Side-chain swaps in a nanobody modelled against a DUF1508 protein

A single aspartate is the only acidic residue on the strands that form this binding site, where it lies among leucines, arginines and a phenylalanine. The site belongs to a DUF1508 domain-containing protein from a Gemmatimonadota bacterium, and the binder was a nanobody. All structures and binding changes described here were predicted by computation, and none was measured.

Target sequence, possibly one domain of the protein: MNPVAYKGFAITPRTFQIHGSGRWTLDLLIGRNRRLRAFSGPNTYSTQEAAIIGCCEFGRRIIDGQVQHYPVDDLP

Starting nanobody: QVQLVESGGGLVQAGGSLRLSCAASGFTFGILFAYWYRQAPGKEREWVAAILYENGRTRYADSVKGRFTISRDNAKNTVYLQMNSLKPEDTAVYYCNVLIAVDLGNPRDYWGQGTQVTVSA

Here is the predicted structure of the unmutated complex.
């Protein structure tokens, strides 16, 4: 999946479909300055498109410091 | 240069257990996500389990939840799948899939060759 730029970071959705329920996961990468970190959230989505949007929204919240326990200050 | 070595498959009776291993090597940075997939004859490959390598958070397909456990050993760059209470429906080729940061900031997916698991009734 193609990365999305936000405030100098790159957000890359890594959503996948759960076999059984068919729902899509909230999984993503955030990168800057040649460093990558992986993040997961509890939400799931009914379609891949919704999950990609959700990953980007969650990624932006992480970068903005709005998600407890997911700091990105160590991404140089 | 990146290599994945899968092991632990085989033939087991229903109700039995197996432990799959996937050892990853040939990279400088780290594993980001690890997954197990399986493919039964005539079916599409299906996702089974995932682990976020940094903190060990896990996810499971509904059909294996409570019976299978994905884990890792960070020091050995090795991912495991402990399979308990095996059923004939678990018969498949099991594939290790890892997302690795192989150079500065460039992740790539790698797949193992697959290991056969056969569960007899």
């Amino acid at each position: 999946m193609n990365p999305v730029a936000y405030k100098g970071f790159a957000i890359t959705p890594r959503t996948f479909q759960i076999h059984g329920s068919g729902r899509w996961t909230l999984d993503l990468l955030i990168g800057r300055n040649r460093r990558l970190r992986a993040f997961s959230g509890p939400n799931t989505y009914s379609t891949q498109e919704a999950a990609i949007i959700g990953c980007c929204e969650f990624g932006r919240r992480i970068i903005d410091g709005q998600v407890q326990h997911y700091p990105v200050d160590d991404l140089p | 240069q990146v290599q994945l070595v899968e092991s632990g498959g085989g033939l087991v009776q229903a109700g039995g257990s197996l432990r799959l291993s996937c050892a990853a090597s040939g990279f400088t940075f780290g594993i980001l996500f690890a997954y197990w997939y399986r493919q039964a004859p005539g079916k599409e490959r299906e996702w089974v389990a995932a682990i976020l390598y940094e903190n060990g958070r896990t996810r499971y397909a509904d059909s294996v939840k409570g019976r299978f456990t994905i884990s890792r050993d960070n020091a050995k760059n090795t991912v495991y799948l402990q399979m308990n209470s095996l059923k004939p429906e678990d018969t498949a080729v099991y594939y290790c899939n890892v997302l690795i940061a192989v150079d500065l900031g460039n992740p790539r997916d790698y797949w193992g060759q697959g290991t056969q698991v056969t569960v007899s009734a």

Residues are numbered sequentially along each chain, without an antibody numbering scheme. The aspartate is the target's Asp27. In the starting model it paired with the binder's Arg59, while the binder's framework Trp47 lay against the target's Phe16 and Ile18, and Asp109 in CDR3 paired with the target's Arg14. Each mutant was built on and compared with the template, meaning the best design up to that point.

Swapping phenylalanine 33 to tyrosine in CDR1 and arginine 59 to histidine in CDR2 was predicted to weaken binding. Tyr33 kept the ring's contacts with the target's Asp27, Leu29 and Ala38, and added hydrogen bonds to Asp27 and the backbone of Leu28 and Phe39. The shorter, largely neutral His59 lost the salt bridge to Asp27 and the hydrogen bonds to the backbone of the target's Leu26 and Gly41. Those losses may have outweighed the gains, although the swaps were not separated. Neither was kept.

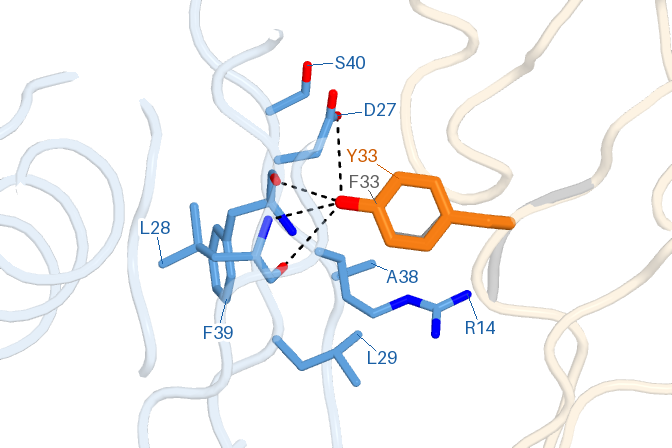
Phenylalanine 33 to tyrosine near the target's Asp27, Leu29 and Ala38, with the old side chain gray, the new one orange and target residues blue. Throughout, dashed lines are the polar contacts of just the one model drawn; the text follows the consensus of the predictions, so the two can differ.

The mutant carrying arginine 59 to lysine was predicted to bind better and became the template. Lysine preserved the salt bridge to the target's Asp27 and the backbone hydrogen bonds to Leu26 and Gly41, gave up contact with Phe16, and added a hydrogen bond to Ser40. The binder's Leu52 also reached that serine. A compact positive tip on a long chain appeared to suit this cluster of oxygen atoms.

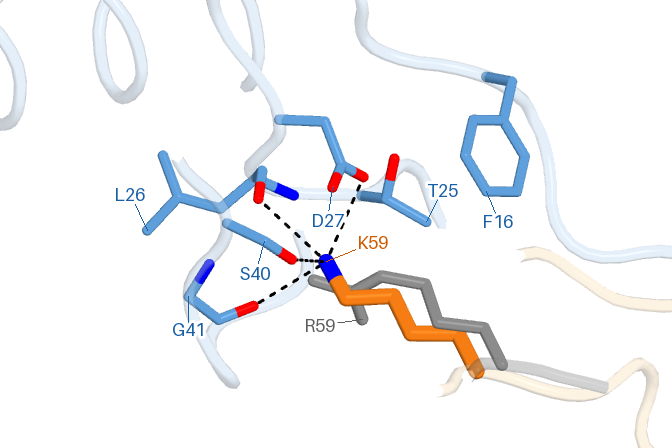
Arginine 59 to lysine beside the target's Leu26, Asp27, Ser40 and Gly41.

Phenylalanine 33 to leucine, combined with leucine 52 to asparagine in CDR2, scored far below the template. Leu33 kept only the target's Ala38, losing Asp27 and Leu29. Asn52 formed hydrogen bonds to the target's Ser40 and the Ala38 backbone but no longer touched Phe39, and the binder's Lys59 lost its own bond to Ser40. The new polar contacts probably did not repay the lost nonpolar packing, and the pair was dropped.

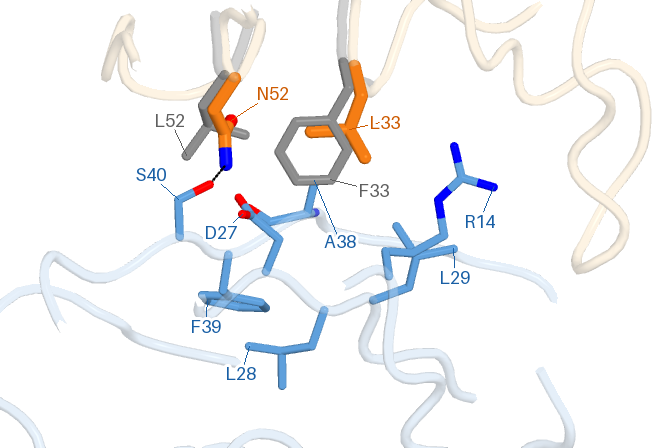
Phenylalanine 33 to leucine and leucine 52 to asparagine, with the target's Leu29, Ala38, Phe39 and Ser40.

In CDR3, aspartate 103 to leucine was predicted to weaken binding greatly and was discarded. The aspartate had no consistent target contact, and leucine only grazed the target's Arg34. Elsewhere, a hydrogen bond from the binder's Tyr35 to the target's Arg14 disappeared. The direct contacts did not explain so large an effect, which might reflect loop shape or the loss of a negative charge near an arginine-rich surface.

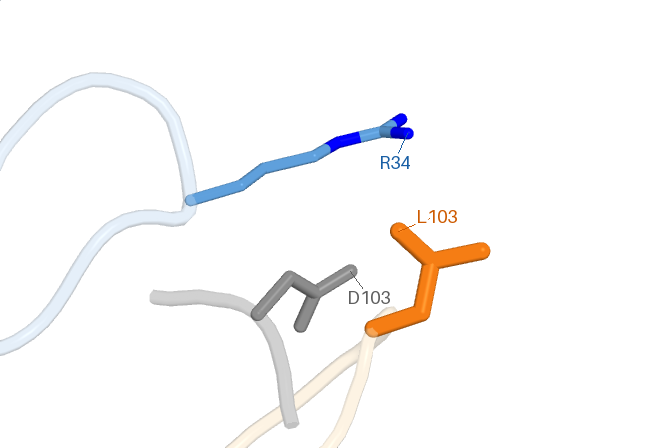
Aspartate 103 to leucine near the target's Arg34.

With leucine 99 to isoleucine, also in CDR3, the nanobody was predicted to bind worse, so leucine stayed. It had lain against the target's Arg14 and Leu29, whereas isoleucine reached only Arg14. The bond from the binder's Tyr35 to Arg14 was again lost, and the binder's Glu54 came close to the like-charged Asp74 of the target. Branching nearer the backbone probably fitted this spot less well.

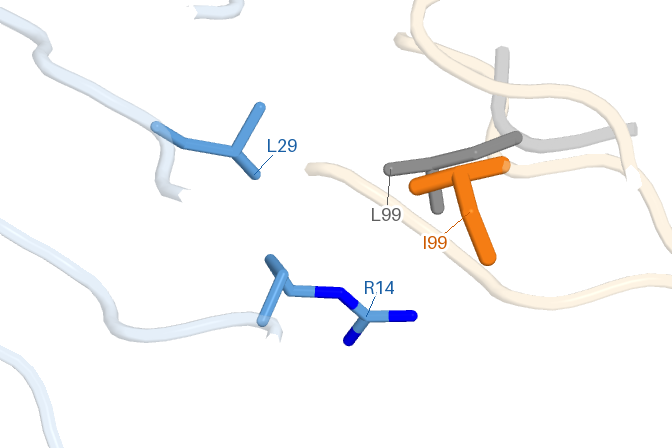
Leucine 99 to isoleucine beside the target's Arg14 and Leu29.

Lysine 59 to tyrosine scored far below the template and was not retained. The model could not place this mutant reliably, so its contacts could not be read. A neutral ring cannot reproduce the lysine's salt bridge to the target's Asp27, and together with the histidine mutant this suggested a need for a long, positive side chain.

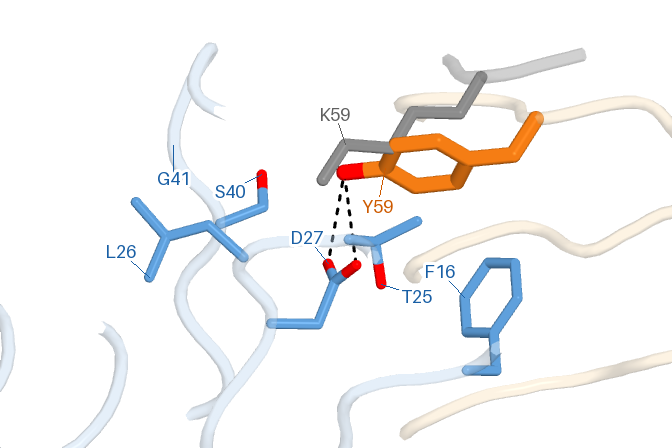
Lysine 59 to tyrosine, with the target's Thr25, Asp27 and Ser40.

Changing phenylalanine 33 to methionine was predicted to weaken binding sharply. Like leucine, methionine touched the target's Ala38 but missed Asp27 and Leu29. The binder's Leu52 and Arg57 also lost the target's Ser40, and its Ala50 lost Phe16. With these neighbours, a flexible chain seemed unable to stand in for the flat ring, which was kept.

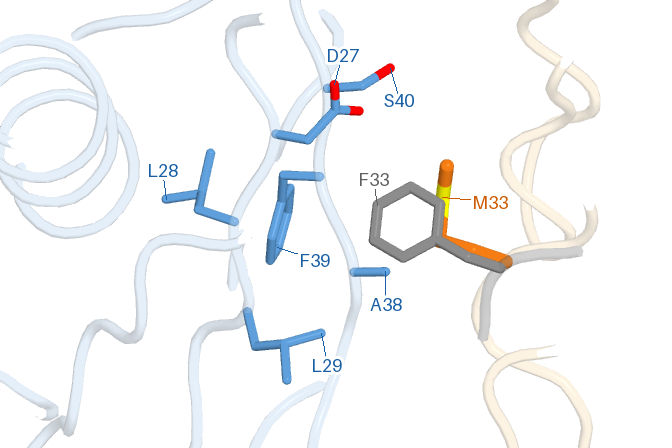
Phenylalanine 33 to methionine, with the target's Asp27, Leu29 and Ala38.

The phenylalanine 33 to asparagine mutant was predicted to bind much worse and was set aside. No dependable arrangement of the complex emerged. A small polar amide was plausibly a poor partner for the target's nonpolar Leu29 and Ala38, which the ring had covered.

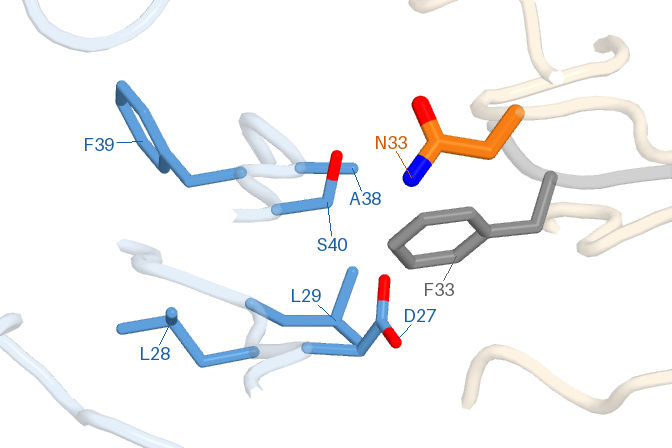
Phenylalanine 33 to asparagine, with the target's Asp27, Leu29 and Ala38.

Leucine 52 to tyrosine scored well below the template, which remained unchanged. Leucine had rested on the target's Ala38, Phe39 and Ser40, while the mutant's position on the target was uncertain. The rigid ring may have been too bulky to lie along that strand.

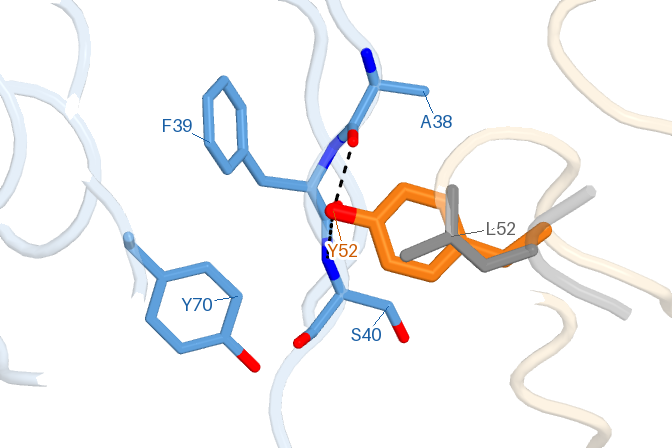
Leucine 52 to tyrosine, with the target's Ala38, Phe39, Ser40 and Tyr70.

Together, lysine 59 to arginine and proline 107 to alanine in CDR3 left predicted binding about the same, and neither was adopted. Arginine retained the salt bridge to the target's Asp27 and both backbone hydrogen bonds, but lacked the bond to Ser40. Proline had contacted the target's Leu29 and Leu36, while alanine only brushed Leu36. Either basic residue thus seemed workable at 59, although the pairing obscured each swap's effect.

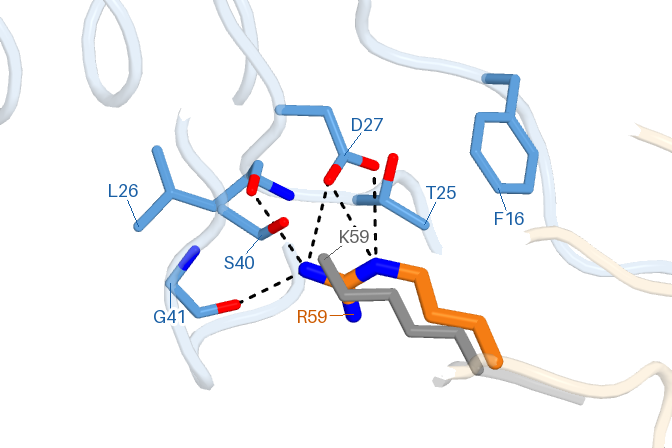
Lysine 59 to arginine beside the target's Leu26, Asp27, Ser40 and Gly41.

Leucine 104 to alanine in CDR3 scored level with the template and was not carried forward. Both side chains lay against the target's Arg34, and no other contact changed. The leucine's extra carbons apparently contributed little.

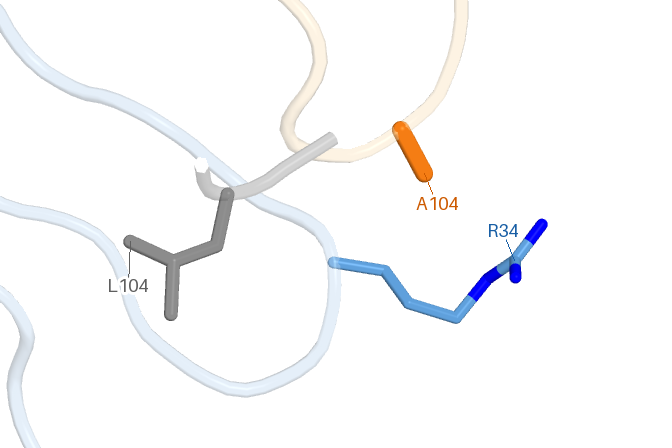
Leucine 104 to alanine near the target's Arg34, with the old binder superimposed on the new pose.

In CDR2, arginine 57 to tyrosine was predicted to strengthen binding, and this mutant became the template. Arginine had touched the target's Ser40, whereas tyrosine covered both Ser40 and Gly41. Glycine has no side chain, so its exposed backbone probably offered the ring a flat resting place. The gain came even though the binder's Lys59 lost its hydrogen bond to Ser40.

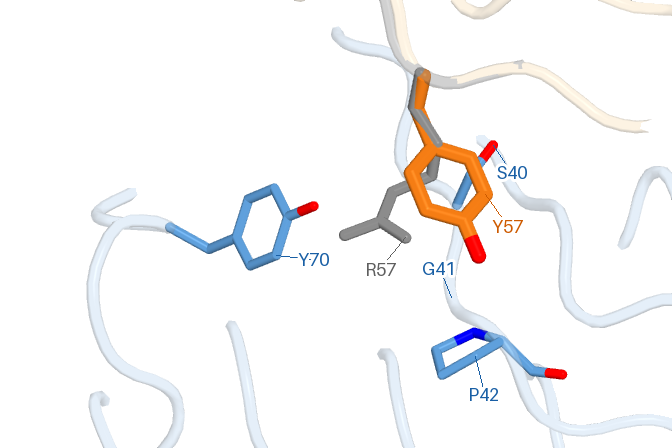
Arginine 57 to tyrosine, with the target's Ser40, Gly41, Pro42 and Tyr70.

The mutant with asparagine 55 to serine, in the same loop, was predicted to bind worse and was dropped. Asparagine had lightly touched the target's Tyr70, while the shorter serine made no lasting contact. The binder's Leu32 also lost the target's Ala38. These small changes only partly explained the result.

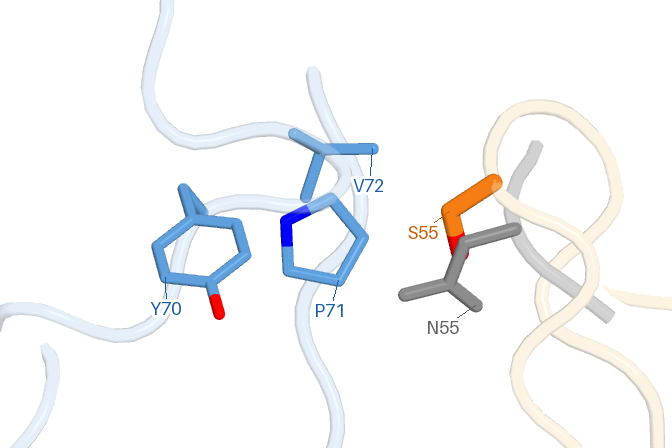
Asparagine 55 to serine near the target's Tyr70, Pro71 and Val72.

Phenylalanine 33 to lysine scored far below the template and was rejected. The ring had by then contacted the target's Arg14 as well as Asp27, Leu29 and Ala38, but the mutant could not be positioned with confidence. Although Asp27 was nearby, a lysine here may have been repelled by Arg14 or poorly accommodated against the nonpolar residues.

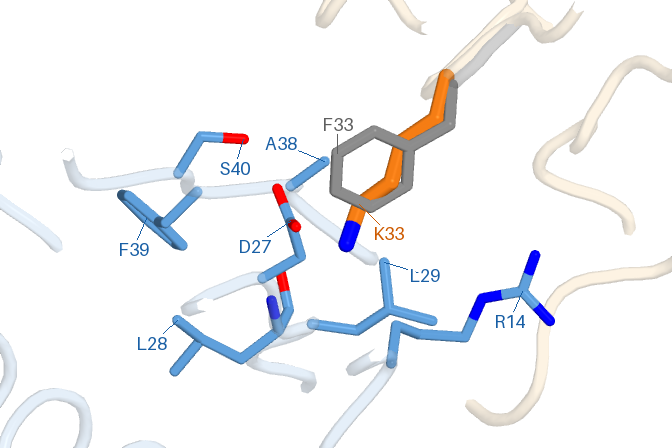
Phenylalanine 33 to lysine, with the target's Arg14, Asp27 and Leu29, the mutant superimposed on the earlier design's pose.

Phenylalanine 33 to alanine together with leucine 52 to methionine was predicted to bind better, and both swaps entered the template. Ala33 gave up the ring's contacts and only grazed the target's Ala38, while Met52 spanned Ala38, Phe39 and Ser40. The binder's Lys59 regained its bond to Ser40 but lost the one to the Leu26 backbone, and the binder's Asn55 settled against the target's Tyr70. Removing the ring may have made room for methionine to lie along the strand, but neither swap was tested alone.

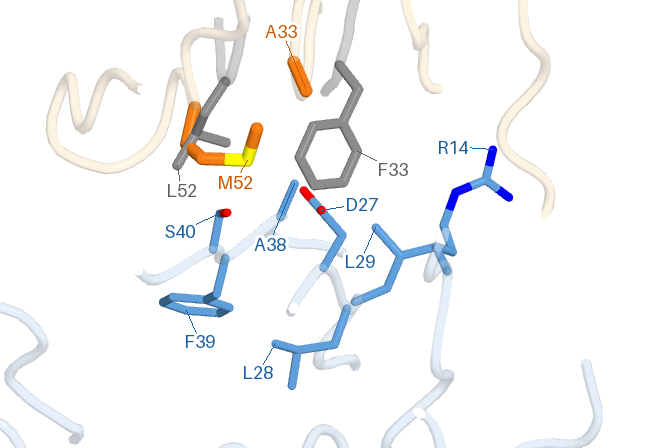
Phenylalanine 33 to alanine and leucine 52 to methionine, with the target's Leu29, Ala38, Phe39 and Ser40.

Swapping leucine 32 to isoleucine in CDR1 and proline 107 to isoleucine was predicted to weaken binding substantially. Both original residues had lain against the target's Leu36. Ile32 made only glancing contacts with the target's Leu29, Leu36 and Ala38, and Ile107 shifted to Arg14 and Leu29. Poorer coverage of Leu36 was a possible cause, and the pair was discarded.

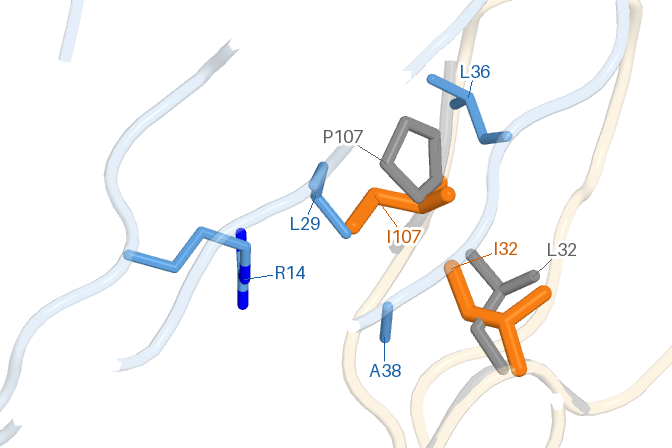
Leucine 32 to isoleucine and proline 107 to isoleucine, with the target's Arg14, Leu29, Leu36 and Ala38.

Alanine 33 to proline, with glutamate 54 to aspartate in CDR2, scored far below the template and was not kept. The binder shifted on the target, and Pro33 lay on the target's Ala38, Phe39 and Ser40, while the binder's Met52 lost Ala38. Glutamate had contacted the target's Phe39 and formed a salt bridge with Arg37, but the shorter aspartate held neither. The lost bridge, proline's backbone constraint, or both could have been responsible.

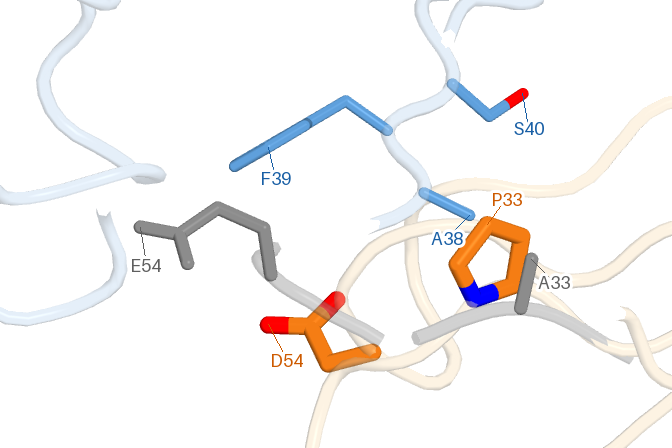
Alanine 33 to proline and glutamate 54 to aspartate, with the target's Ala38, Phe39 and Ser40, the old binder superimposed on the new pose.

With tyrosine 57 to valine, the nanobody was predicted to bind worse, and tyrosine was retained. Valine left the target's Ser40 and Gly41 and touched Tyr70, which the binder's Asn55 no longer reached. As with arginine, Gly41 went uncovered by this position, supporting the inference that a broad ring suited it.

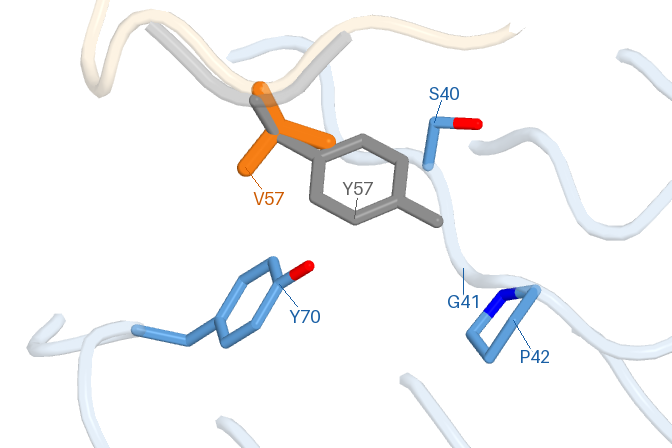
Tyrosine 57 to valine, with the target's Ser40, Gly41 and Tyr70.

The best design carried four swaps: phenylalanine 33 to alanine, leucine 52 to methionine, arginine 57 to tyrosine and arginine 59 to lysine. It was predicted to bind far better than the starting nanobody, and its interface was modelled with confidence.

Final nanobody: QVQLVESGGGLVQAGGSLRLSCAASGFTFGILAAYWYRQAPGKEREWVAAIMYENGYTKYADSVKGRFTISRDNAKNTVYLQMNSLKPEDTAVYYCNVLIAVDLGNPRDYWGQGTQVTVSA

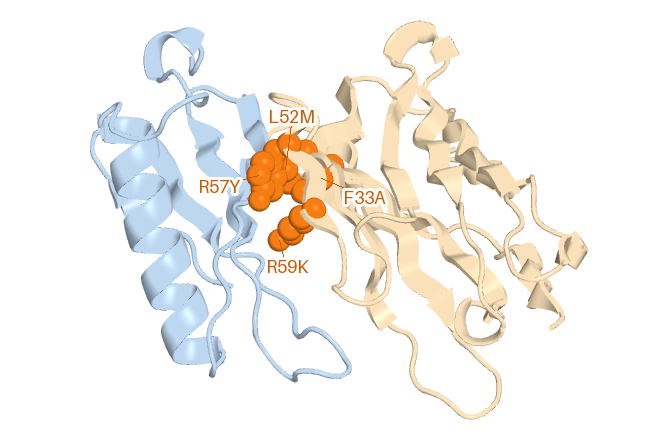
The final complex, with the target pale blue, the binder pale orange and the side chains that differ from the start as orange spheres.

For this target, the predictions favored a CDR2 fitted closely to the stretch from the target's Arg37 to Gly41. They favored a long positive side chain at binder position 59, preferably lysine, for the target's Asp27, and an aromatic ring at 57 over Ser40 and Gly41. Methionine at 52 was favored in combination with alanine at 33, whereas beside leucine 52 no tested replacement improved on phenylalanine 33. The preferred design also kept Glu54 for the target's Arg37, Asn55 for His69 and Tyr70, Leu99 for Arg14, and Leu32 and Pro107 for Leu36. The binder's Trp47 and Asp109 held their contacts but were never varied, and position 104 tolerated a smaller residue. The predictions argued against rings at 52 or 59, asparagine or lysine at 33, isoleucine at 99 and shorter side chains at 55 or 57. They also disfavored leucine in place of the binder's Asp103, even though that aspartate made no steady contact with the target.